A single phenylalanine, the only aromatic residue of the binding site, sat beside a stripe of acidic side chains on the target, a RelE/ParE family toxin of a type II toxin-antitoxin system from Flavobacteriales.

Target sequence: MFEINILLRAELEVDEIAEYYESLSNGLGTKFFNEYQKYVDTLNTFPFFEEKYNIVRTLSLKKFPYTIHFTVDEINKIVTVYAVTSNYQNPNTTRIKL

Starting minibinder, 86 residues: DDEDDEDEEDEADRENFQFVQHLRRRLARLQRENERGEISDEEIIRILRRALRLLKLIARRSGNPKIRRIARKVQRMLRRVERRIQ

A model of the two together, with the target as the first chain:
């Protein structure tokens, strides 16, 4: 089991996305958050997704065009979520620098 | 008066409230960090303003008075910090 640490920046990105969807339709922001949380929760037991750049791994949501960026510290059993970004943005602008 | 569609409104209302409670718990954590000097007054004001916009949007559309009360509490938190930097 892995401890999940979500950086404040990533939490705020989620809020901004939820606000955007909620402005489009009642309850849609909540649906986005629930999907996001479901995928984050899977990292507690199975964080071993492919490293896409440097040591950063990604996990894309199914129902919304957004991707979770995270790292795994296997020794200390810690997953760190760094960002949640739109799939339609340029990778050069969405990739985090550690 | 909402006696006709309780089951559908109850589920949506429950989901909205769970999300709002998530926001409230995070804001309480950040308030403690601010009190310890771990985040600045300027930064927590930005965070509270964003959270308040989202809370007001959810509260207005759901009509849930519990969510509205949480939004008012967050607004009081924001005003308290704003007064500190005046």
């Amino acid at each position: 089991m892995f401890e999940i640490n979500i950086l404040l920046r990533a939490e705020l990105e989620v809020d901004e996305i939820a606000e955007y969807y909620e402005s489009l339709s009642n309850g849609l922001g909540t649906k986005f958050f629930n999907e996001y949380q479901k995928y984050v929760d899977t990292l507690n037991t199975f964080p071993f997704f492919e490293e896409k750049y440097n040591i950063v791994r990604t996990l894309s949501l199914k129902k919304f065009p957004y991707t979770i960026h995270f790292t795994v510290d296997e020794i200390n059993k810690i997953v760190t979520v760094y960002a949640v970004t739109s799939n339609y943005q340029n990778p050069n602008t969405t990739r985090i620098k550690l | 008066d909402d006696e006709d569609d309780e089951d559908e409104e109850d589920e949506a209302d429950r989901e909205n409230f769970q999300f709002v409670q998530h926001l409230r718990r995070r804001l309480a954590r950040l308030q403690r960090e601010n009190e310890r000097g771990e985040i600045s007054d300027e930064e927590i004001i930005r965070i509270l303003r964003r959270a308040l916009r989202l809370l007001k949007l959810i509260a207005r559309r759901s009509g849930n008075p519990k969510i509205r009360r949480i939004a008012r509490k967050v607004q009081r938190m924001l005003r308290r910090v704003e007064r500190r930097i005046q």

All structures, and all judgments of whether a replacement strengthened, weakened or maintained binding, came from computation rather than measurement.

Two binder helices formed the starting interface. On the first, Phe19 and His22 lay against target Phe33, while Arg26 and Arg29 formed salt bridges with target Asp15 and Glu11, respectively. The second ran along the acidic stripe, from binder Ile47 on target Leu8 to binder Arg61 on target Asn26. Each variant carried two binder replacements and was compared with its parent, the best design at that point.

Variant 1 changed glutamate 15 to aspartate and histidine 22 to leucine, both in the first helix. The glutamate had grazed target Thr30 and Asn34, and the histidine had rested on target Phe33. The predicted effect was strongly negative. The binder could not be placed reliably, leaving no contacts to show which replacement was responsible.

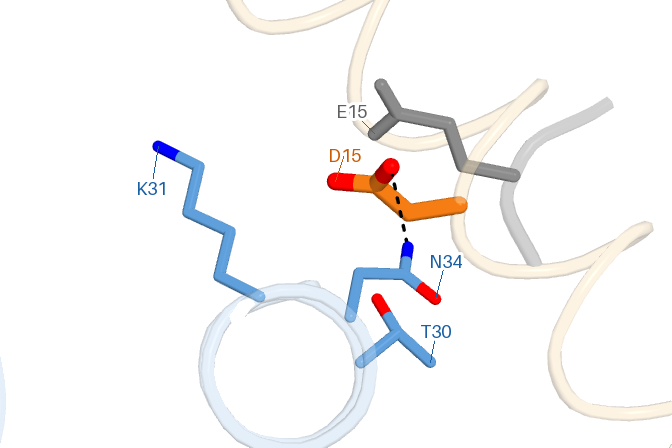
Glutamate 15 to aspartate near target Thr30, Lys31 and Asn34, with the old side chain gray, the new one orange and target residues blue. Dashes in these pictures mark polar contacts in a single prediction; a bond that most other predictions lack is treated as absent in the text.

Variant 2 changed phenylalanine 19 to leucine and, in the second helix, arginine 50 to glutamate. The ring had covered target Ala18, Thr30 and Phe33, whereas the arginine had scarcely reached target Leu12. A large predicted loss followed, with no dependable binding orientation. Leucine may have underfilled the ring's space, and glutamate may have been repelled by the acidic stripe.

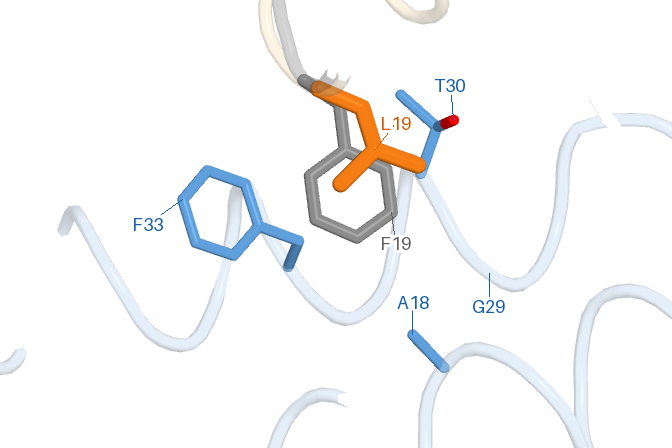
Phenylalanine 19 to leucine, overlaid on the parent's pose, with target Ala18, Thr30 and Phe33.

In variant 3, the replacements were arginine 50 to serine and arginine 61 to asparagine. The former arginine had brushed target Leu12, and the latter had leaned on Asn26 in a target loop. The pair was computed to be highly favorable and became the parent. Binder Ser50 hydrogen-bonded to target Asp15, while Asn61 kept the loop contact and hydrogen-bonded to the backbone and side chain of target Glu22. Binder Glu43 and Arg46 also met target Leu8 and Leu12. Shorter polar side chains probably let the helix settle closer, although neither replacement was tested alone.

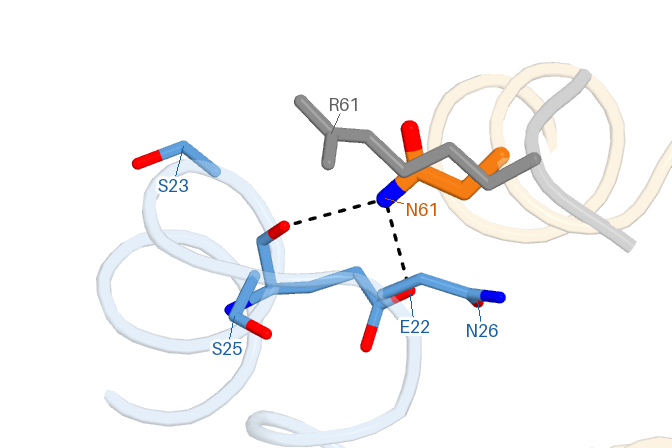
Arginine 61 to asparagine, with target Glu22, Ser23, Ser25 and Asn26.

Variant 4 changed phenylalanine 19 to tyrosine, at the patch of target Ala18, Thr30 and Phe33, and arginine 26 to methionine, where the arginine had touched target Glu11 and paired with Asp15. The predicted loss was large, and no credible complex emerged. Methionine could not maintain the salt bridge, and tyrosine's hydroxyl may have been costly to bury.

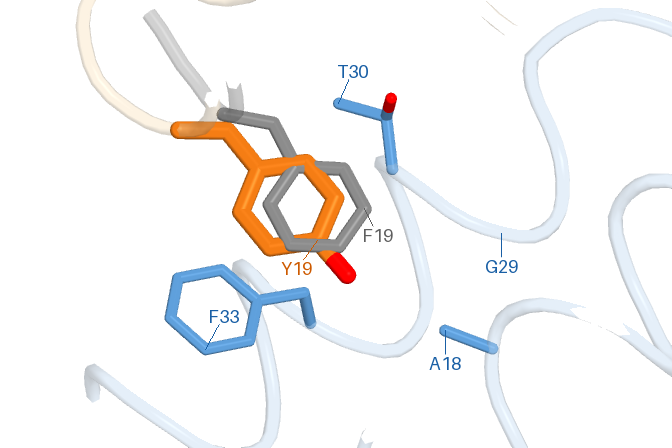
Phenylalanine 19 to tyrosine, with target Ala18, Gly29, Thr30 and Phe33.

Variant 5 changed serine 50 to arginine and arginine 53 to phenylalanine, at positions that had supplied a hydrogen bond to target Asp15 and a salt bridge to target Glu19. Predicted binding was essentially unchanged, so the parent stayed. Binder Arg50 formed salt bridges with target Glu16 and Glu19, and Phe53 lay against the latter. Relocating the positive charge may have offset the bonds given up.

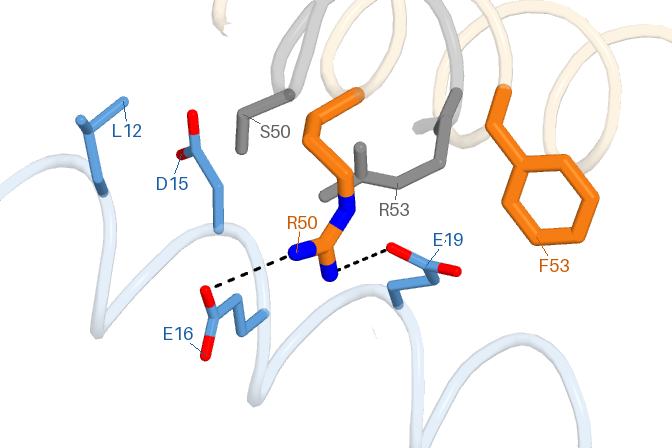
Serine 50 to arginine and arginine 53 to phenylalanine, with target Asp15, Glu16 and Glu19.

Glutamate 15 to alanine and leucine 30 to valine made up variant 6. In this parent, the glutamate had paired with target Lys31, and the leucine had skimmed target Leu8 and Glu11. The predicted effect was negative. Binder Ala15 only grazed target Thr30, Val30 had no lasting partner, and Ile47 lost contact with target Glu11 and Leu12. Both the missing salt bridge and looser packing could have contributed.

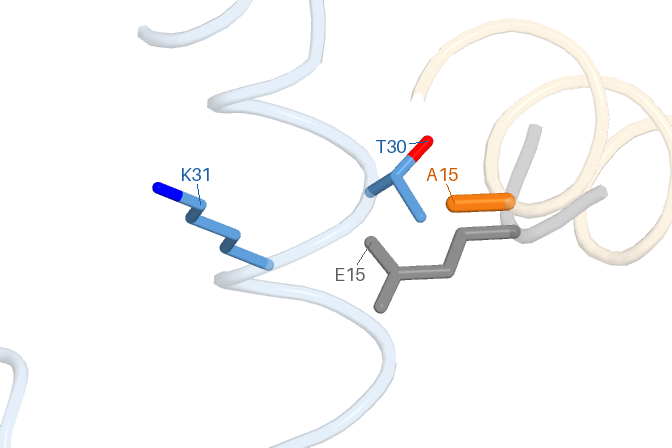
Glutamate 15 to alanine, with target Thr30 and Lys31.

Variant 7 changed histidine 22 to leucine and isoleucine 47 to tryptophan. The histidine had contacted target Phe33, and the isoleucine target Leu8, Glu11 and Leu12. This combination was computed to be very unfavorable. The binder shifted, putting Trp47 against target Leu24, with a hydrogen bond to its backbone. Binder Leu22 had no steady partner, and Arg26 lost its bridge to target Asp15. Tryptophan was probably too bulky for the original seat.

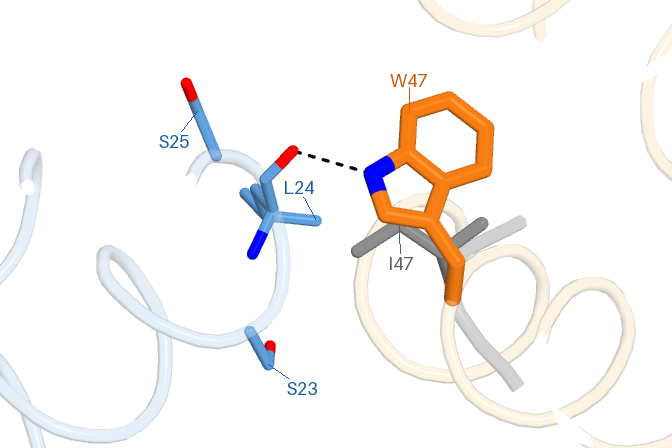
Isoleucine 47 to tryptophan, with the parent overlaid on the variant's pose, near target Ser23, Leu24 and Ser25.

Variant 8 changed isoleucine 47 to valine, facing target Leu8, Glu11 and Leu12, and leucine 57 to alanine, facing target Glu19, Glu22 and Ser23. The predicted effect was neutral, and neither was retained. Binder Val47 still reached both target leucines, and Ala57 still touched target Glu22, suggesting that smaller nonpolar residues preserved enough packing.

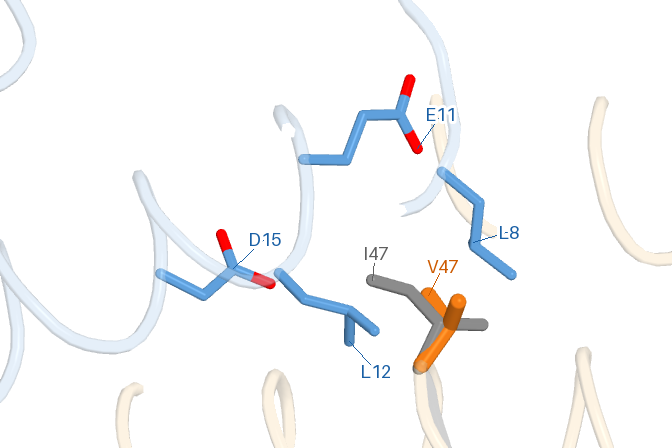
Isoleucine 47 to valine, with target Leu8, Glu11, Leu12 and Asp15.

Variant 9 combined leucine 30 to phenylalanine with asparagine 61 to lysine. The leucine had hardly met target Leu8 and Glu11, while the asparagine had bonded to target Glu22 and touched Asn26. There was no clear predicted gain or loss, and the parent remained. Binder Phe30 settled against target Leu8 and Glu11. Binder Lys61 kept the loop contact and the backbone hydrogen bond but lost the side-chain one, so the changes may have cancelled.

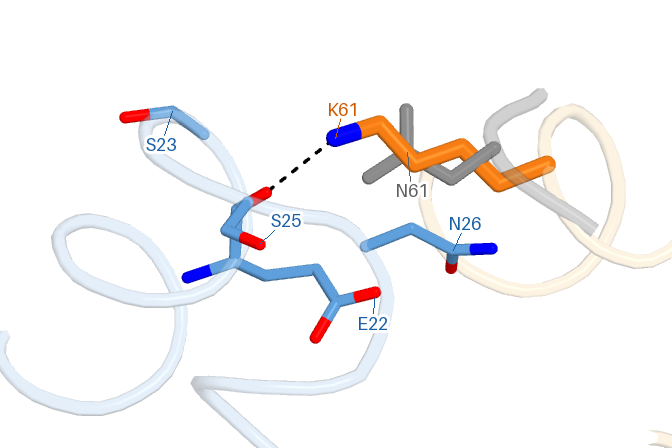
Asparagine 61 to lysine, with target Glu22, Ser23, Ser25 and Asn26.

Variant 10 changed leucine 54 to methionine and asparagine 61 to serine. The leucine had sat centrally over target Asp15, Ala18 and Glu19, and the asparagine at target Glu22 and Asn26. A predicted loss resulted. Binder Met54 reached target Gly29 instead of Asp15, Ser61 made no hydrogen bond to target Glu22, and Phe19 left target Ala18. Serine may have been too short, and methionine may have nudged the first helix.

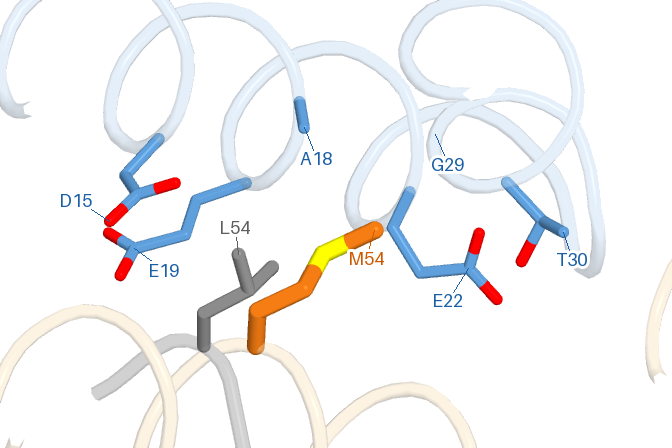
Leucine 54 to methionine, with target Asp15, Ala18, Glu19 and Gly29.

In variant 11, phenylalanine 19 to leucine accompanied leucine 54 to lysine. Both original residues had converged on target Ala18, one from each helix. The predicted effect was sharply negative, and the binder's placement became uncertain. Despite the nearby acids, lysine may have been poorly suited to this nonpolar spot, although removal of the ring could also explain the result.

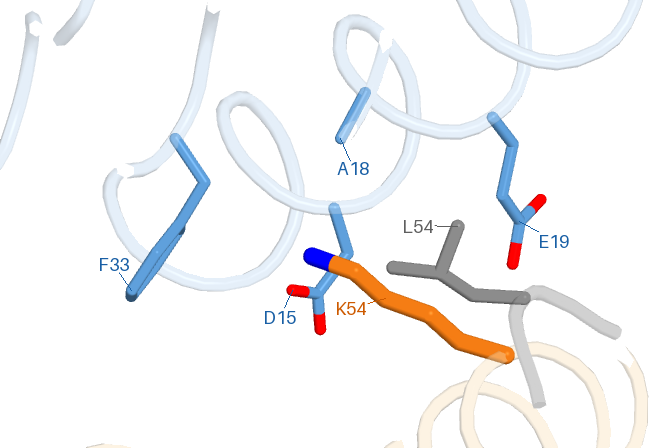
Leucine 54 to lysine, with target Asp15, Ala18, Glu19 and Phe33.

Variant 12 changed arginine 29 to glycine and leucine 54 to valine. The arginine had bridged to target Glu11, and the leucine had covered target Asp15, Ala18 and Glu19. The pair was computed to be strongly unfavorable, without a well-defined complex. Glycine removed a charge and may have destabilized the helix, while valine may have lacked leucine's reach.

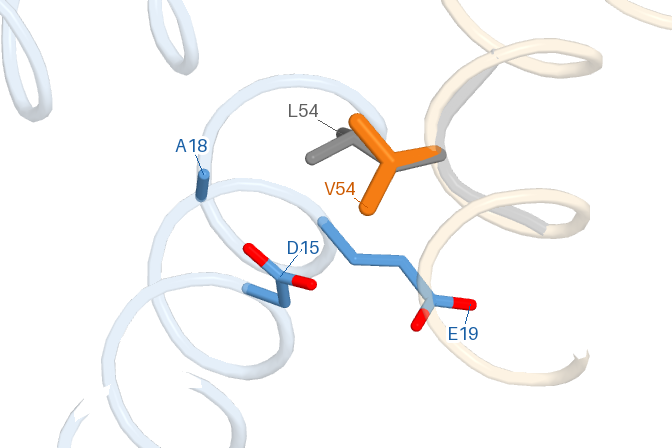
Leucine 54 to valine, overlaid on the parent's pose, with target Asp15, Ala18 and Glu19.

Variant 13 changed glutamate 15 to threonine and arginine 53 to lysine, at positions that had formed salt bridges with target Lys31 and Glu19, respectively. The predicted effect was negative. Binder Thr15 merely brushed target Gly27 and Thr30, and Lys53 touched target Glu19 without bridging to it, despite keeping the charge. The missing ion pairs were the likely cause.

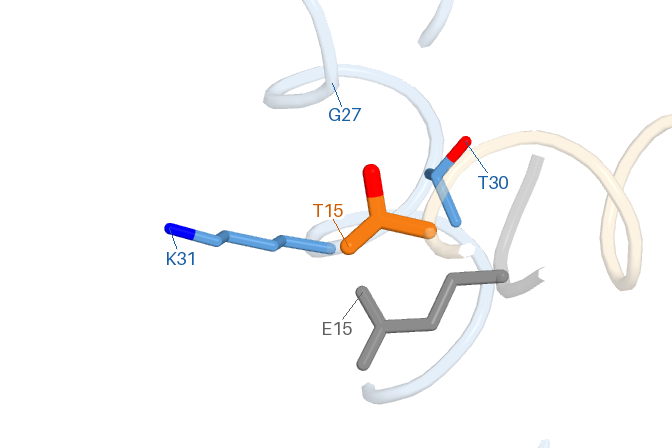
Glutamate 15 to threonine, with target Gly27, Thr30 and Lys31.

Arginine 26 to tryptophan and serine 50 to aspartate came together in variant 14. Both original residues had engaged target Asp15, and the arginine had also touched target Glu11. The outcome was a large predicted loss, with no trustworthy placement. Target Asp15 was deprived of a positive partner and presumably faced a repelling carboxylate.

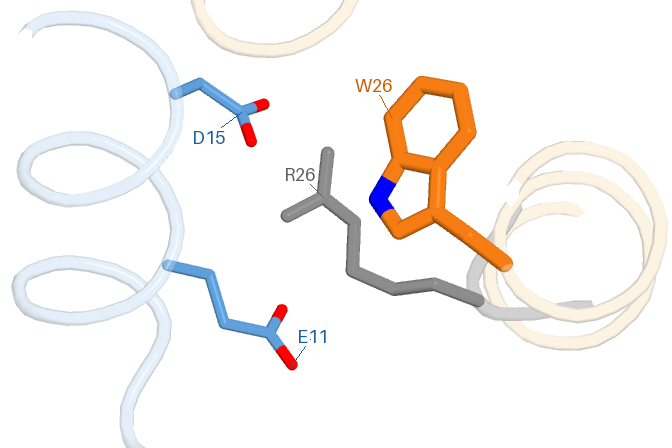
Arginine 26 to tryptophan, overlaid on the parent's pose, with target Glu11 and Asp15.

Variant 15 changed histidine 22 to leucine and glutamate 43 to aspartate, where the original residues had rested on target Phe33 and Leu8, respectively. The predicted effect was positive, and this variant became the parent. Binder Asp43 stayed on target Leu8, while Leu22 lay against target Asn34 and Gln37. Hydrogen bonds appeared from the backbone of binder Glu15 to target Asn34 and from binder Arg26 to the backbone of target Glu11, although some packing elsewhere was lost. The first helix may have found a better seat. The same leucine had occurred in variants 1 and 7, so its value apparently depended on context, or the gain came from the aspartate.

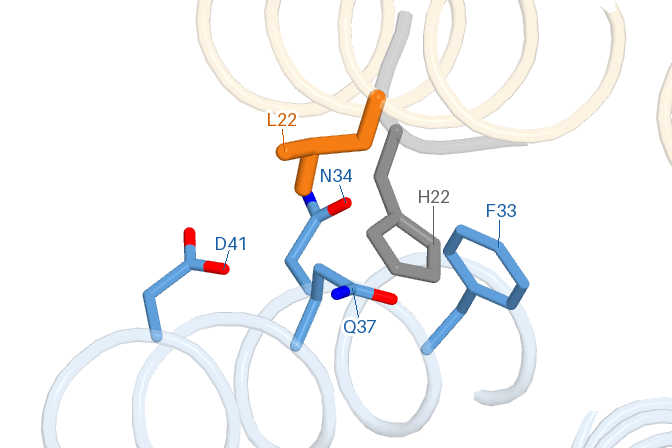
Histidine 22 to leucine, with the earlier binder overlaid on the variant's pose, near target Phe33, Asn34 and Gln37.

Variant 16 changed leucine 30 to phenylalanine and glutamine 31 to glutamate. The leucine had grazed target Glu11, and the glutamine had made no persistent contact. The combination was computed to be unfavorable. Binder Phe30 again met target Leu8 and Glu11, Glu31 remained outside the interface, and binder Glu15 lost its hydrogen bonds to target Asn34. Since Phe30 had been tolerated in variant 9, the added negative charge was a possible cause, but the local contacts offered no explanation.

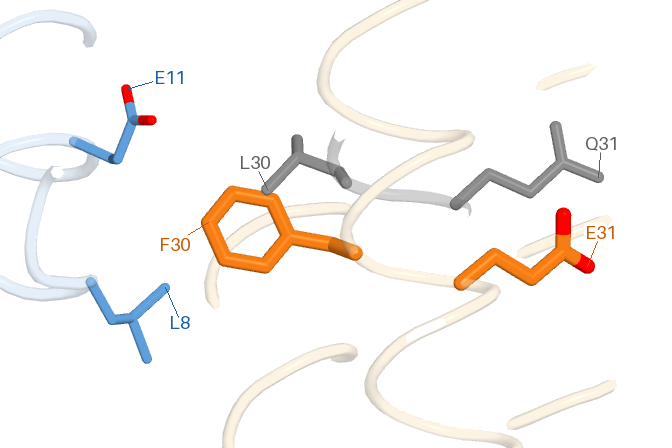
Leucine 30 to phenylalanine and glutamine 31 to glutamate, with target Leu8 and Glu11.

Variant 17 changed asparagine 16 to glutamine and leucine 30 to histidine, at positions in marginal contact with target Thr30 and Glu11, respectively. Predicted binding stayed about level, and the parent was kept. Binder Gln16 remained marginal, while His30 hydrogen-bonded to target Glu11. That glutamate lost its backbone bond with binder Arg26 and its contact with binder Ile47, suggesting an even exchange.

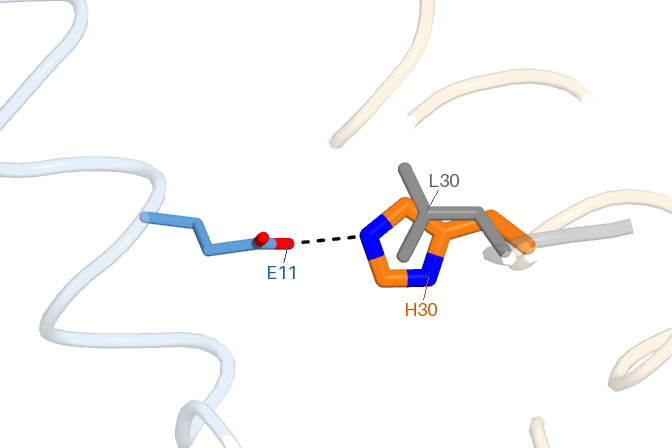
Leucine 30 to histidine, with target Glu11.

Variant 18 paired asparagine 16 to threonine with leucine 57 to tyrosine. The asparagine had skimmed target Thr30, and the leucine had lain on target Glu22 and Ser23. The predicted effect was strongly negative, and no reliable arrangement was found. Tyrosine may have crowded a position that had accepted alanine, although threonine could not be cleared of a role.

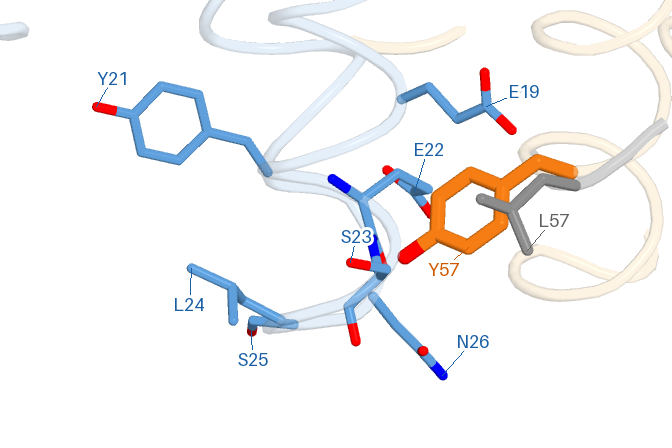
Leucine 57 to tyrosine, overlaid on the parent's pose, with target Glu19, Glu22 and Ser23.

Variant 19 changed arginine 25 to aspartate and arginine 53 to glutamine. These arginines, one on each helix, had formed salt bridges with target Asp41 and Glu19. The predicted loss was large, and the binder had no settled position. Reversing one charge and neutralizing the other probably undermined attraction to the acidic surface.

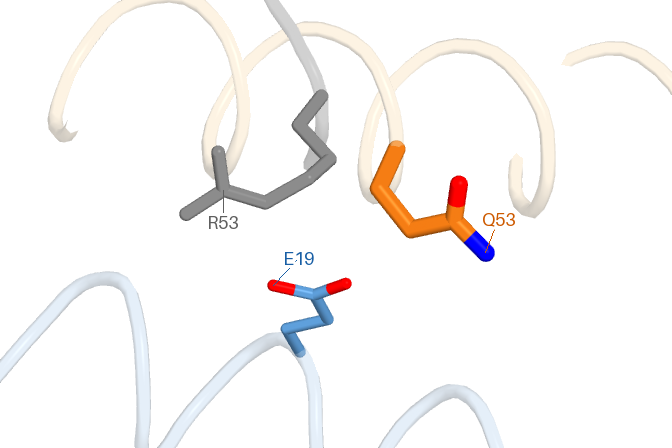
Arginine 53 to glutamine, with target Glu19.

The best design overall was variant 15, a large predicted gain over the start, with a confidently modelled interface. It carried histidine 22 to leucine, glutamate 43 to aspartate, arginine 50 to serine and arginine 61 to asparagine.

Final sequence: DDEDDEDEEDEADRENFQFVQLLRRRLARLQRENERGEISDEDIIRILRSALRLLKLIARNSGNPKIRRIARKVQRMLRRVERRIQ

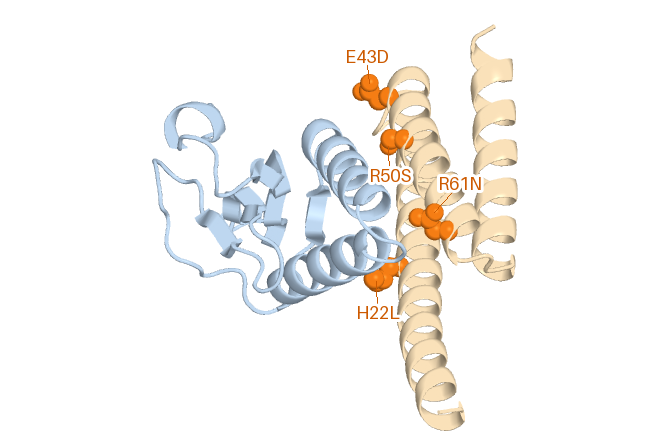
The final complex, with the target pale blue, the binder pale orange and side chains differing from the start as orange spheres.

Because replacements came in pairs, preferences at single positions remained inferences. The predictions favored a closely fitted nonpolar center, with binder Phe19 on target Thr30 and Phe33, Leu54 over target Ala18, and small or medium aliphatic residues at binder positions 47 and 57. Around it, they favored binder arginines at 25, 26, 29 and 53 facing target Asp41, Asp15, Glu11 and Glu19, and binder Glu15 near target Lys31 and Asn34. Short hydrogen-bonding residues suited binder positions 50 and 61, opposite target Asp15 and Glu22, although arginine at 50 and lysine at 61 were each tolerated in one combination. Binder Leu22 and Asp43 were favored together, whereas extra contact at position 30 brought no predicted gain. The predictions argued against binders with large aromatics at 47 or 57, acids at 50, substitutes for Phe19 or Leu54, or salt bridges removed without compensation.